A tryptophan, side by side with a second on a strand, marks this site on a cyclic nucleotide binding-regulatory protein from Bacteroidota. The binder is a 64-residue minibinder with a long opening loop and two helices. All structures and outcomes here are computed predictions, and none is measured.

Target: MFSDFHAYIQKNTRLNEGQIQLMLSTAVKRTLRKNEVLLHQGEICRHKAFVARGLLRGYRVTEDGTEHLIWFSSRYWWTLEPDSYHNQTPSDYIIDALEECDVILWTKDAFDELLARIPELKTFSDQLVSRNLSITRERVFQSLSATAEEKYDAFVKSHPEIFARVPLHMVASYLGVSRKTITRIRRAQLGR

Starting binder: MFFFPFDFDSSSSSSSSSLSEEEIEAAIEFLQQVADRLKKNGNDRLYELLQFELGVILSFWGKR

A model of the two together, with the target as the first chain:
Amino acid sequence: MFSDFHAYIQKNTRLNEGQIQLMLSTAVKRTLRKNEVLLHQGEICRHKAFVARGLLRGYRVTEDGTEHLIWFSSRYWWTLEPDSYHNQTPSDYIIDALEECDVILWTKDAFDELLARIPELKTFSDQLVSRNLSITRERVFQSLSATAEEKYDAFVKSHPEIFARVPLHMVASYLGVSRKTITRIRRAQLGR
Amino acid sequence: MFFFPFDFDSSSSSSSSSLSEEEIEAAIEFLQQVADRLKKNGNDRLYELLQFELGVILSFWGKR
């Protein structure tokens, strides 16, 4: 678990060994069983989580029990519910494990202190912010006109490892399309 | 188009240019204006996804 985080940080940052050990000294390790809940709806999201192994989802449940899936978090992703984390208010979303997971947790206060104390971590976070703002800006322009087939194709191309590991109804929920529509798209692609 | 989890793999990036603090603030403000328009136009799904993406960005930015 910590060896996976160490590899990730060495690949993506210029943190030295002392700085990596400082980060880990403030962290908590947790293993989740399949279907175990990391964040319940109505709880405050106190932690930012690094996914060392496994797959999680973020979703909310309507009154009729329908799950509205918003995000996945796989190996080497960070996961949190950002409204709840940032404001320290009850979450509208659930985060749970789709398979056995190893996660590393920092409280918001602990992570914010690390950002203040470790210049190389702040640099990494700034680069991450810049990169993802650019990606988000481009994706917004594309998504305004994307068809259901274009959304499906982009998902399969971008995240084949997640596509291979989740049932099709979760893909449909994630994309905001019906399972029937996904089945029709796949059938049409085979008949081409 | 759905916004997937952050791209946390920077090792393949060759770009050395980062946005300045002013550019980051302007980009966030622009995307918030886009989110407001999406909600006003009834595009609730994309509004929710954009707000999620911005929220994750802000958790690493350390401001707002």

## Round 1: Pro5

What does tryptophan in place of Pro5 do for the binder's loop? Predicted binding is about the same. Proline rests against the target's Trp77, while the larger ring only grazes Trp77 and Arg139. The starting design stays.

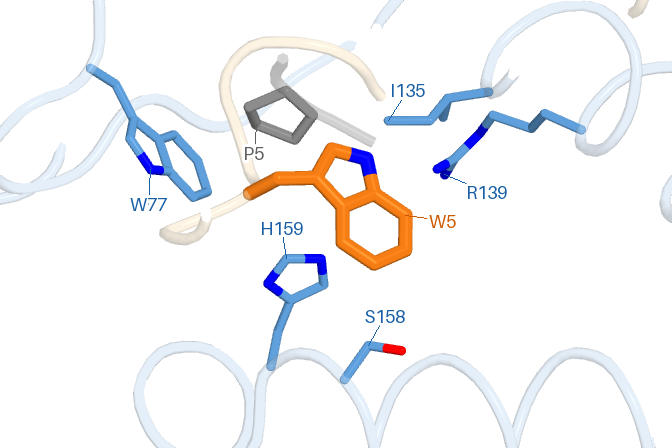
Tryptophan in place of Pro5 near the target's Trp77 and Arg139, with the old side chain gray, the new orange and target residues blue. In every panel, a dashed line is a polar contact in that particular model; the text counts only contacts that most of the models share.

## Round 2: Phe30 and Phe60

How about methionine in place of Phe30 and tyrosine in place of Phe60, one on each binder helix? The predicted effect is strongly negative, and both are dropped. Phe30 lies against the target's Arg137, and Phe60 among its Lys48, Trp78, Phe111, Ser125 and Leu128. A hydroxyl may suit that largely oily pocket poorly, but the variant cannot be placed reliably, so the cause stays open.

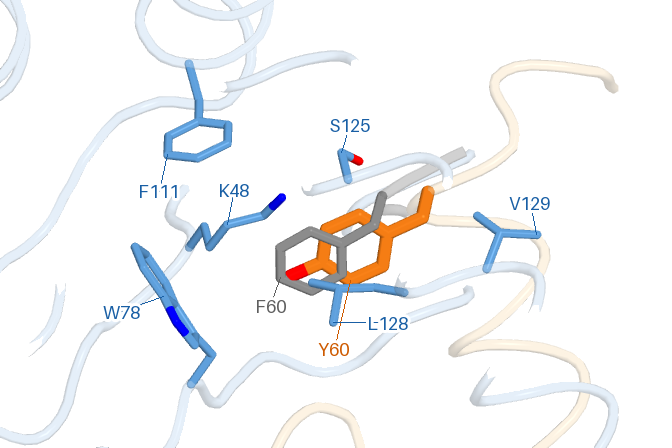
Tyrosine in place of Phe60, with the target's Trp78, Phe111 and Leu128.

## Round 3: Ser59

What follows from valine in place of Ser59, on the second helix? It is predicted to improve binding and is kept. Serine touches the target's Tyr85 and makes a backbone hydrogen bond to Lys48. Valine loses that bond but meets Leu80 and Pro82 as well as Tyr85, a nonpolar patch that probably prefers methyl groups to a hydroxyl.

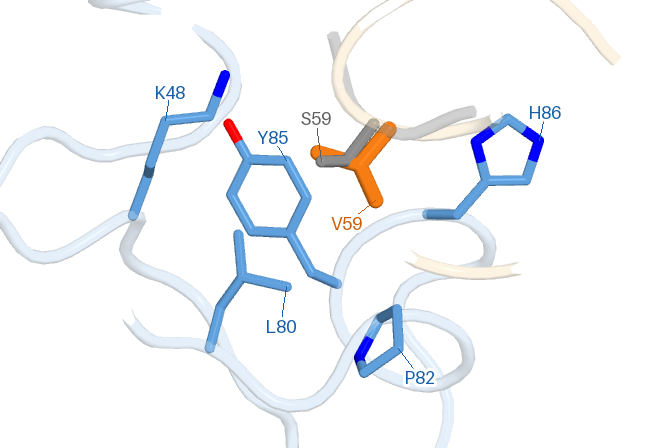
Valine in place of Ser59, with the target's Leu80, Pro82 and Tyr85.

## Round 4: Asp7

Does glutamate in place of Asp7 matter in the loop? It ranks level with the best design so far and is set aside. The longer acid trades a salt bridge with the target's Arg131 for one with Arg139, apparently an even exchange.

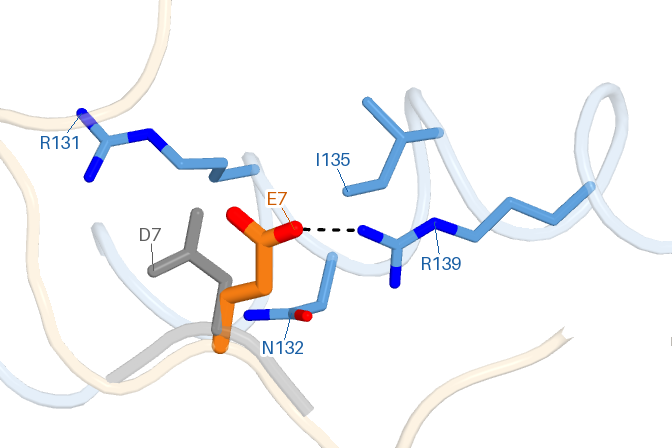
Glutamate in place of Asp7, with the target's Arg131 and Arg139.

## Round 5: Arg45 and Val56

What of lysine in place of Arg45 with methionine in place of Val56, both on the second helix? Predicted binding is stronger, and both carry forward. Lysine keeps arginine's hydrogen bonds to the target's backbone at Leu69 and Ser173, and lies along Tyr174 instead of bonding to it. Methionine extends valine's contact with the target's Pro82 to Leu80. Either could be responsible.

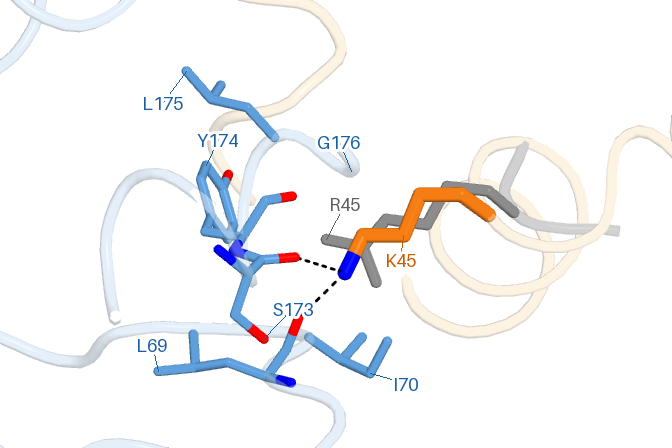
Lysine in place of Arg45, with the target's Leu69, Ser173 and Tyr174.

## Round 6: Lys45 and Phe60

How does that helix take tyrosine in place of Lys45 and histidine in place of Phe60? The design ranks far lower, and neither stays. Tyrosine bonds to the target's backbone at Tyr174 and Leu175, abandoning Leu69 and Ser173. Histidine, more polar than phenylalanine, keeps the target's Trp78 but loses Leu128. Both losses may count.

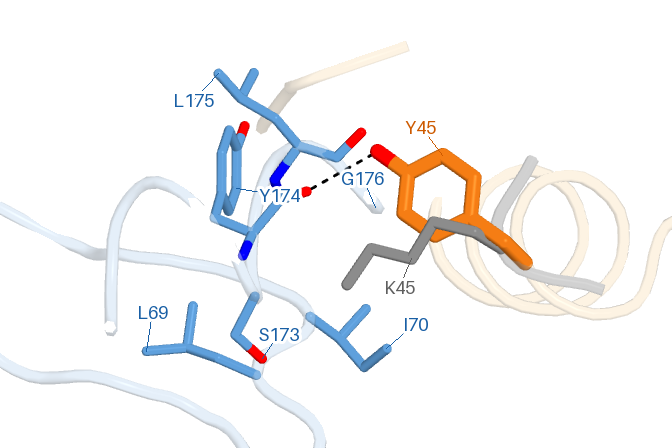
Tyrosine in place of Lys45, with the target's Leu69 and Ser173 through Gly176.

## Round 7: Pro5

And aspartate in place of Pro5? The predicted effect is neutral, so proline remains. The acid leaves the target's Trp77 and hydrogen-bonds to His159. With tryptophan also tolerated, this loop position seems undemanding.

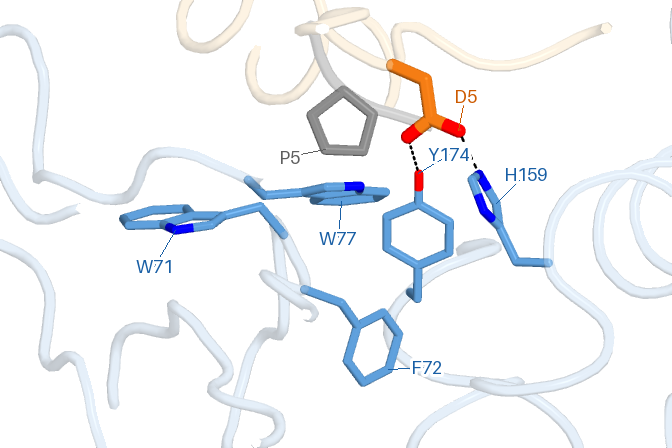
Aspartate in place of Pro5, with the target's Trp77 and His159.

## Round 8: Phe8 and Lys45

What happens with methionine in place of Phe8 and tryptophan in place of Lys45? The pair is predicted to impair binding and is discarded. Phe8 nestles against the target's Trp77 and Trp78, whereas methionine touches only Asn12. Tryptophan covers the target's Tyr174 without lysine's hydrogen bonds. The binder also shifts, making blame hard to assign.

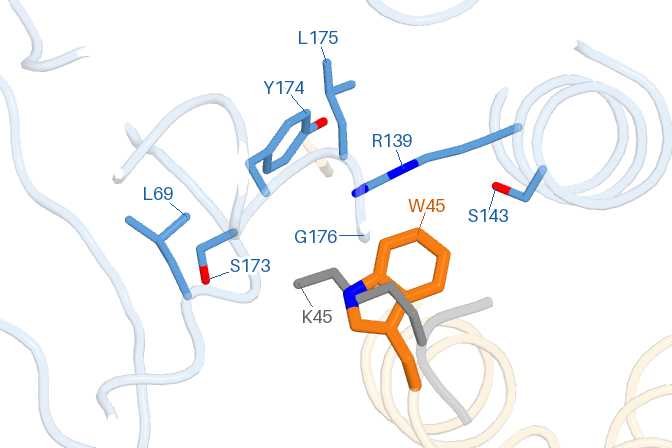
Tryptophan in place of Lys45, with the target's Tyr174, Leu175 and Gly176.

## Round 9: Phe4 and Glu53

Where do glycine in place of Phe4 and glutamine in place of Glu53 lead? The ranking hardly moves, and neither is adopted. In the loop, glycine gives up phenylalanine's contact with the target's Tyr174. On the second helix, the amide hydrogen-bonds to the target's Thr136 as the acid does, so that bond needs no charge.

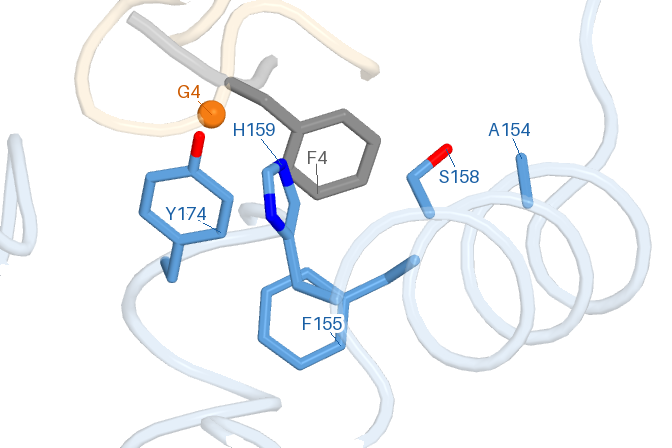
Glycine in place of Phe4, with the target's His159 and Tyr174.

## Round 10: Ile28 and Leu58

What about arginine in place of Ile28 and valine in place of Leu58, one on each helix? Predicted binding holds steady, and both are left behind. Arginine leans on the target's Leu133 as isoleucine does, presumably through its hydrocarbon stem. Valine sits more firmly against the target's His86, to no evident benefit.

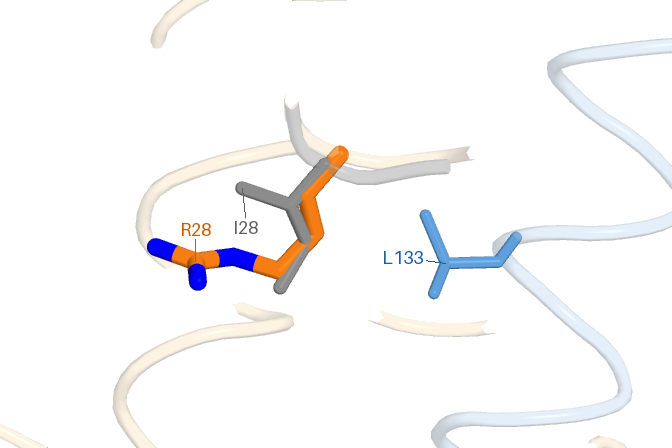
Arginine in place of Ile28, with the target's Leu133.

## Round 11: Ser13 and Trp61

Do tyrosine in place of Ser13 and glutamine in place of Trp61 make a difference? The design ranks much as before, so neither is retained. Tyrosine only brushes the target's Arg131, where the loop serine has no lasting partner. At the second helix's end, glutamine preserves tryptophan's contacts with the target's Lys122 and Val129, suggesting the ring is dispensable.

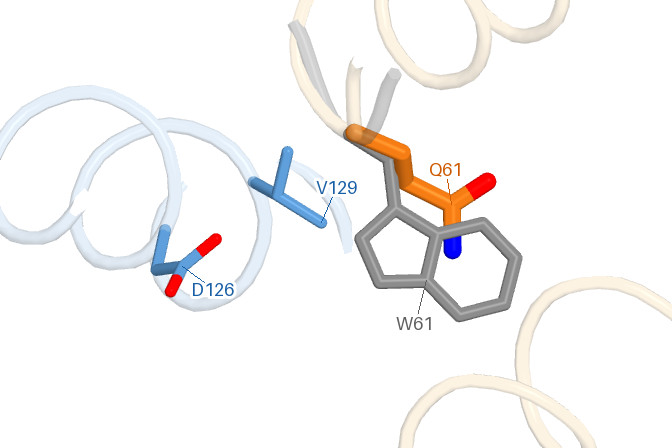
Glutamine in place of Trp61, with the target's Asp126 and Val129.

## Round 12: Phe52 and Glu53

What comes of tryptophan in place of Phe52 with glutamine in place of Glu53? These second-helix changes are predicted to strengthen binding and join the best design so far. Their target partners are unchanged: Ile70, Trp71 and Pro82 for the ring, Thr136 for the amide. The broader ring may fill its nonpolar hollow better, but neither change is tested alone.

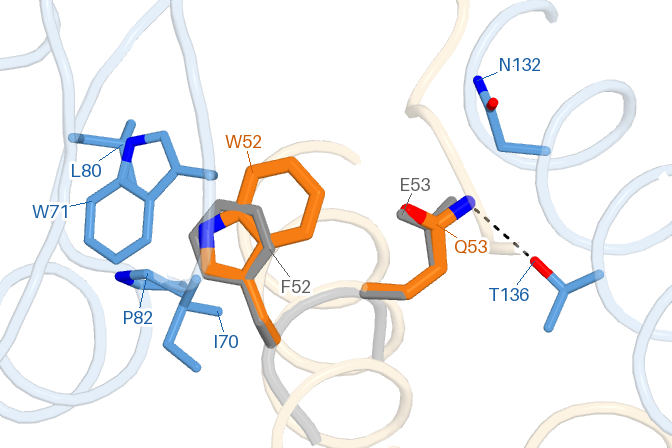
Tryptophan in place of Phe52 and glutamine in place of Glu53, with the target's Ile70, Trp71, Pro82 and Thr136.

## Round 13: Ser10

How does alanine in place of Ser10 fare in the loop? No real effect is predicted, and serine stays. Alanine loses the hydroxyl's hydrogen bonds to the target's Asn12 but keeps the backbone bond and the contact with Phe124, which appear sufficient.

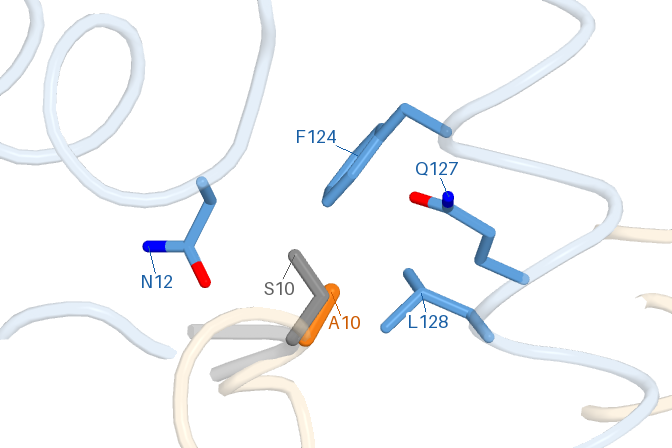
Alanine in place of Ser10, with the target's Asn12 and Phe124.

## Round 14: Phe4

What does glycine in place of Phe4 do alone? Predicted binding is weaker, so phenylalanine stays. The ring now lies across the target's Thr136, Arg139 and Val140, while glycine merely skims Trp77. That new setting may explain the contrast with round 9, though that round also includes another change.

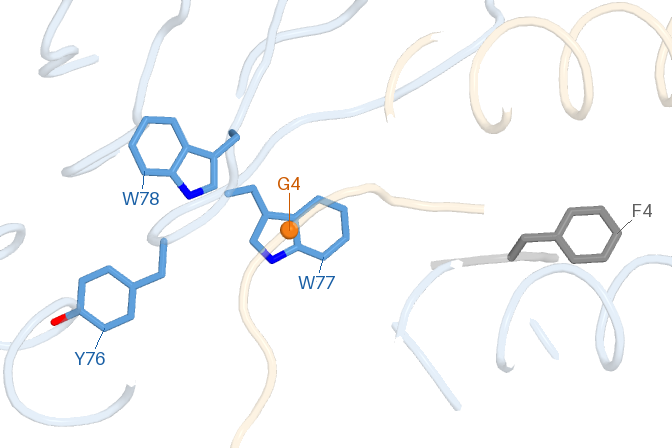
Glycine in place of Phe4, with the target's Tyr76, Trp77 and Trp78.

## Round 15: Lys45 and Leu46

What of leucine in place of Lys45 and phenylalanine in place of Leu46, on the second helix? The predicted effect is negative, and both are dropped. Leucine cannot make lysine's hydrogen bonds to the target's backbone and touches His68 instead. Phenylalanine keeps the target's Ser143 but exchanges Leu144 for Val140. The lost bonds are a plausible cause, though not isolated.

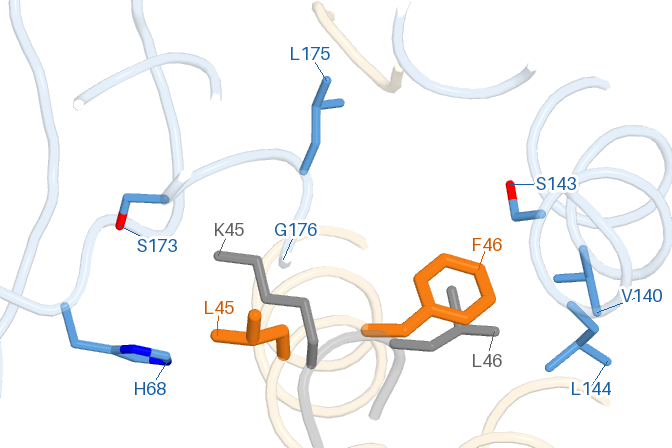
Leucine in place of Lys45 and phenylalanine in place of Leu46, with the target's His68, Ser143 and Ser173.

## Round 16: Phe6

How does the loop respond to methionine in place of Phe6? The change is predicted to weaken binding and is not kept. Phenylalanine sits against the target's Leu128 and Asn132, while methionine scarcely reaches Trp77. The binder's Phe2 loses contacts too, so the ring may steady the surrounding loop.

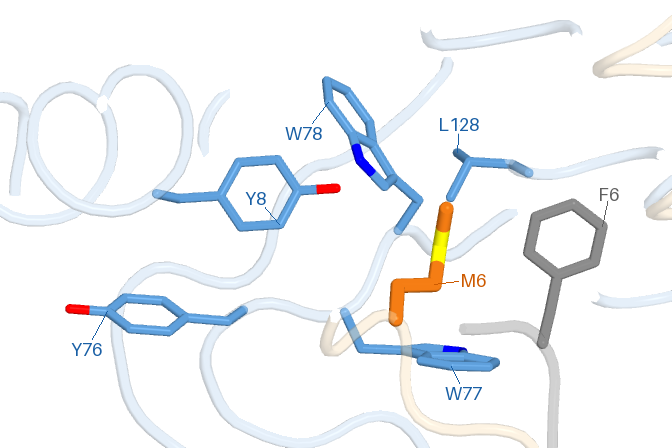
Methionine in place of Phe6, with the target's Trp77 and Leu128.

## Round 17: Phe3 and Trp52

What happens with tryptophan in place of Phe3 and valine in place of Trp52? The design ranks lower, and both are set aside. The new loop ring leaves the target's Tyr174 for Ser143, Lys151 and Ala154, while the binder's Phe2 loses its hold on Lys151. Valine keeps tryptophan's partners and adds the target's Tyr93, but offers less surface. Either change may be the cost.

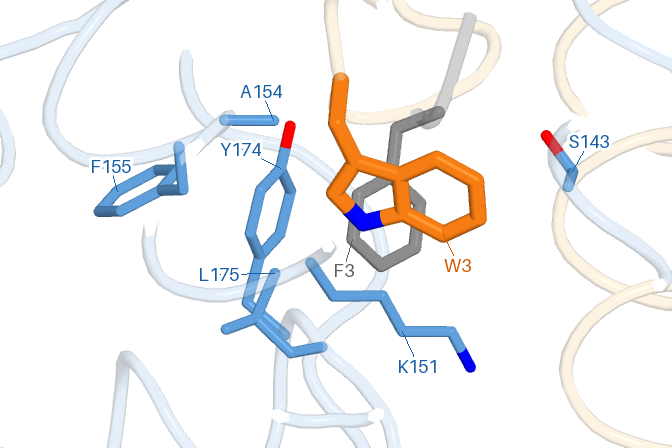
Tryptophan in place of Phe3, with the target's Lys151, Ala154 and Tyr174.

## What this target wants

The best design overall comes from round 12 and ranks far higher than the start, with a confidently predicted interface. It carries Lys45, Trp52, Gln53, Met56 and Val59.

Final binder: MFFFPFDFDSSSSSSSSSLSEEEIEAAIEFLQQVADRLKKNGNDKLYELLQWQLGMILVFWGKR

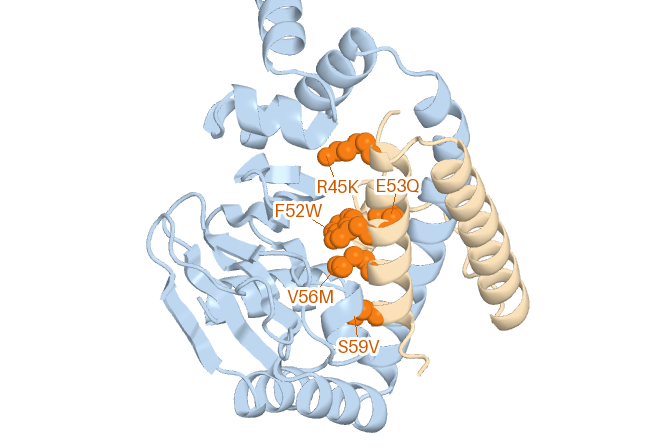
The final complex, with the target pale blue, the binder pale orange and side chains that differ from the start as orange spheres.

The predictions favor nonpolar side chains on the binder's second helix facing the target's Ile70, Trp71, Leu80, Pro82 and Tyr85: valine at 59 and, on evidence from paired changes, tryptophan at 52 and methionine at 56. Alongside, they favor lysine at 45 to bond with the target's backbone, a hydrogen-bonding group at 53 for its Thr136, and phenylalanine at 60 by its Trp78.

In the binder's loop, they favor phenylalanine at 4 and 6, and probably at 3 and 8, with either acid at 7 facing a target arginine. Positions 5, 10, 13, 28, 58 and 61 appear tolerant. The predictions argue against removing the loop's rings and, less certainly because those changes come in pairs, against aromatics or leucine at 45, polar rings at 60 and a small side chain at 52.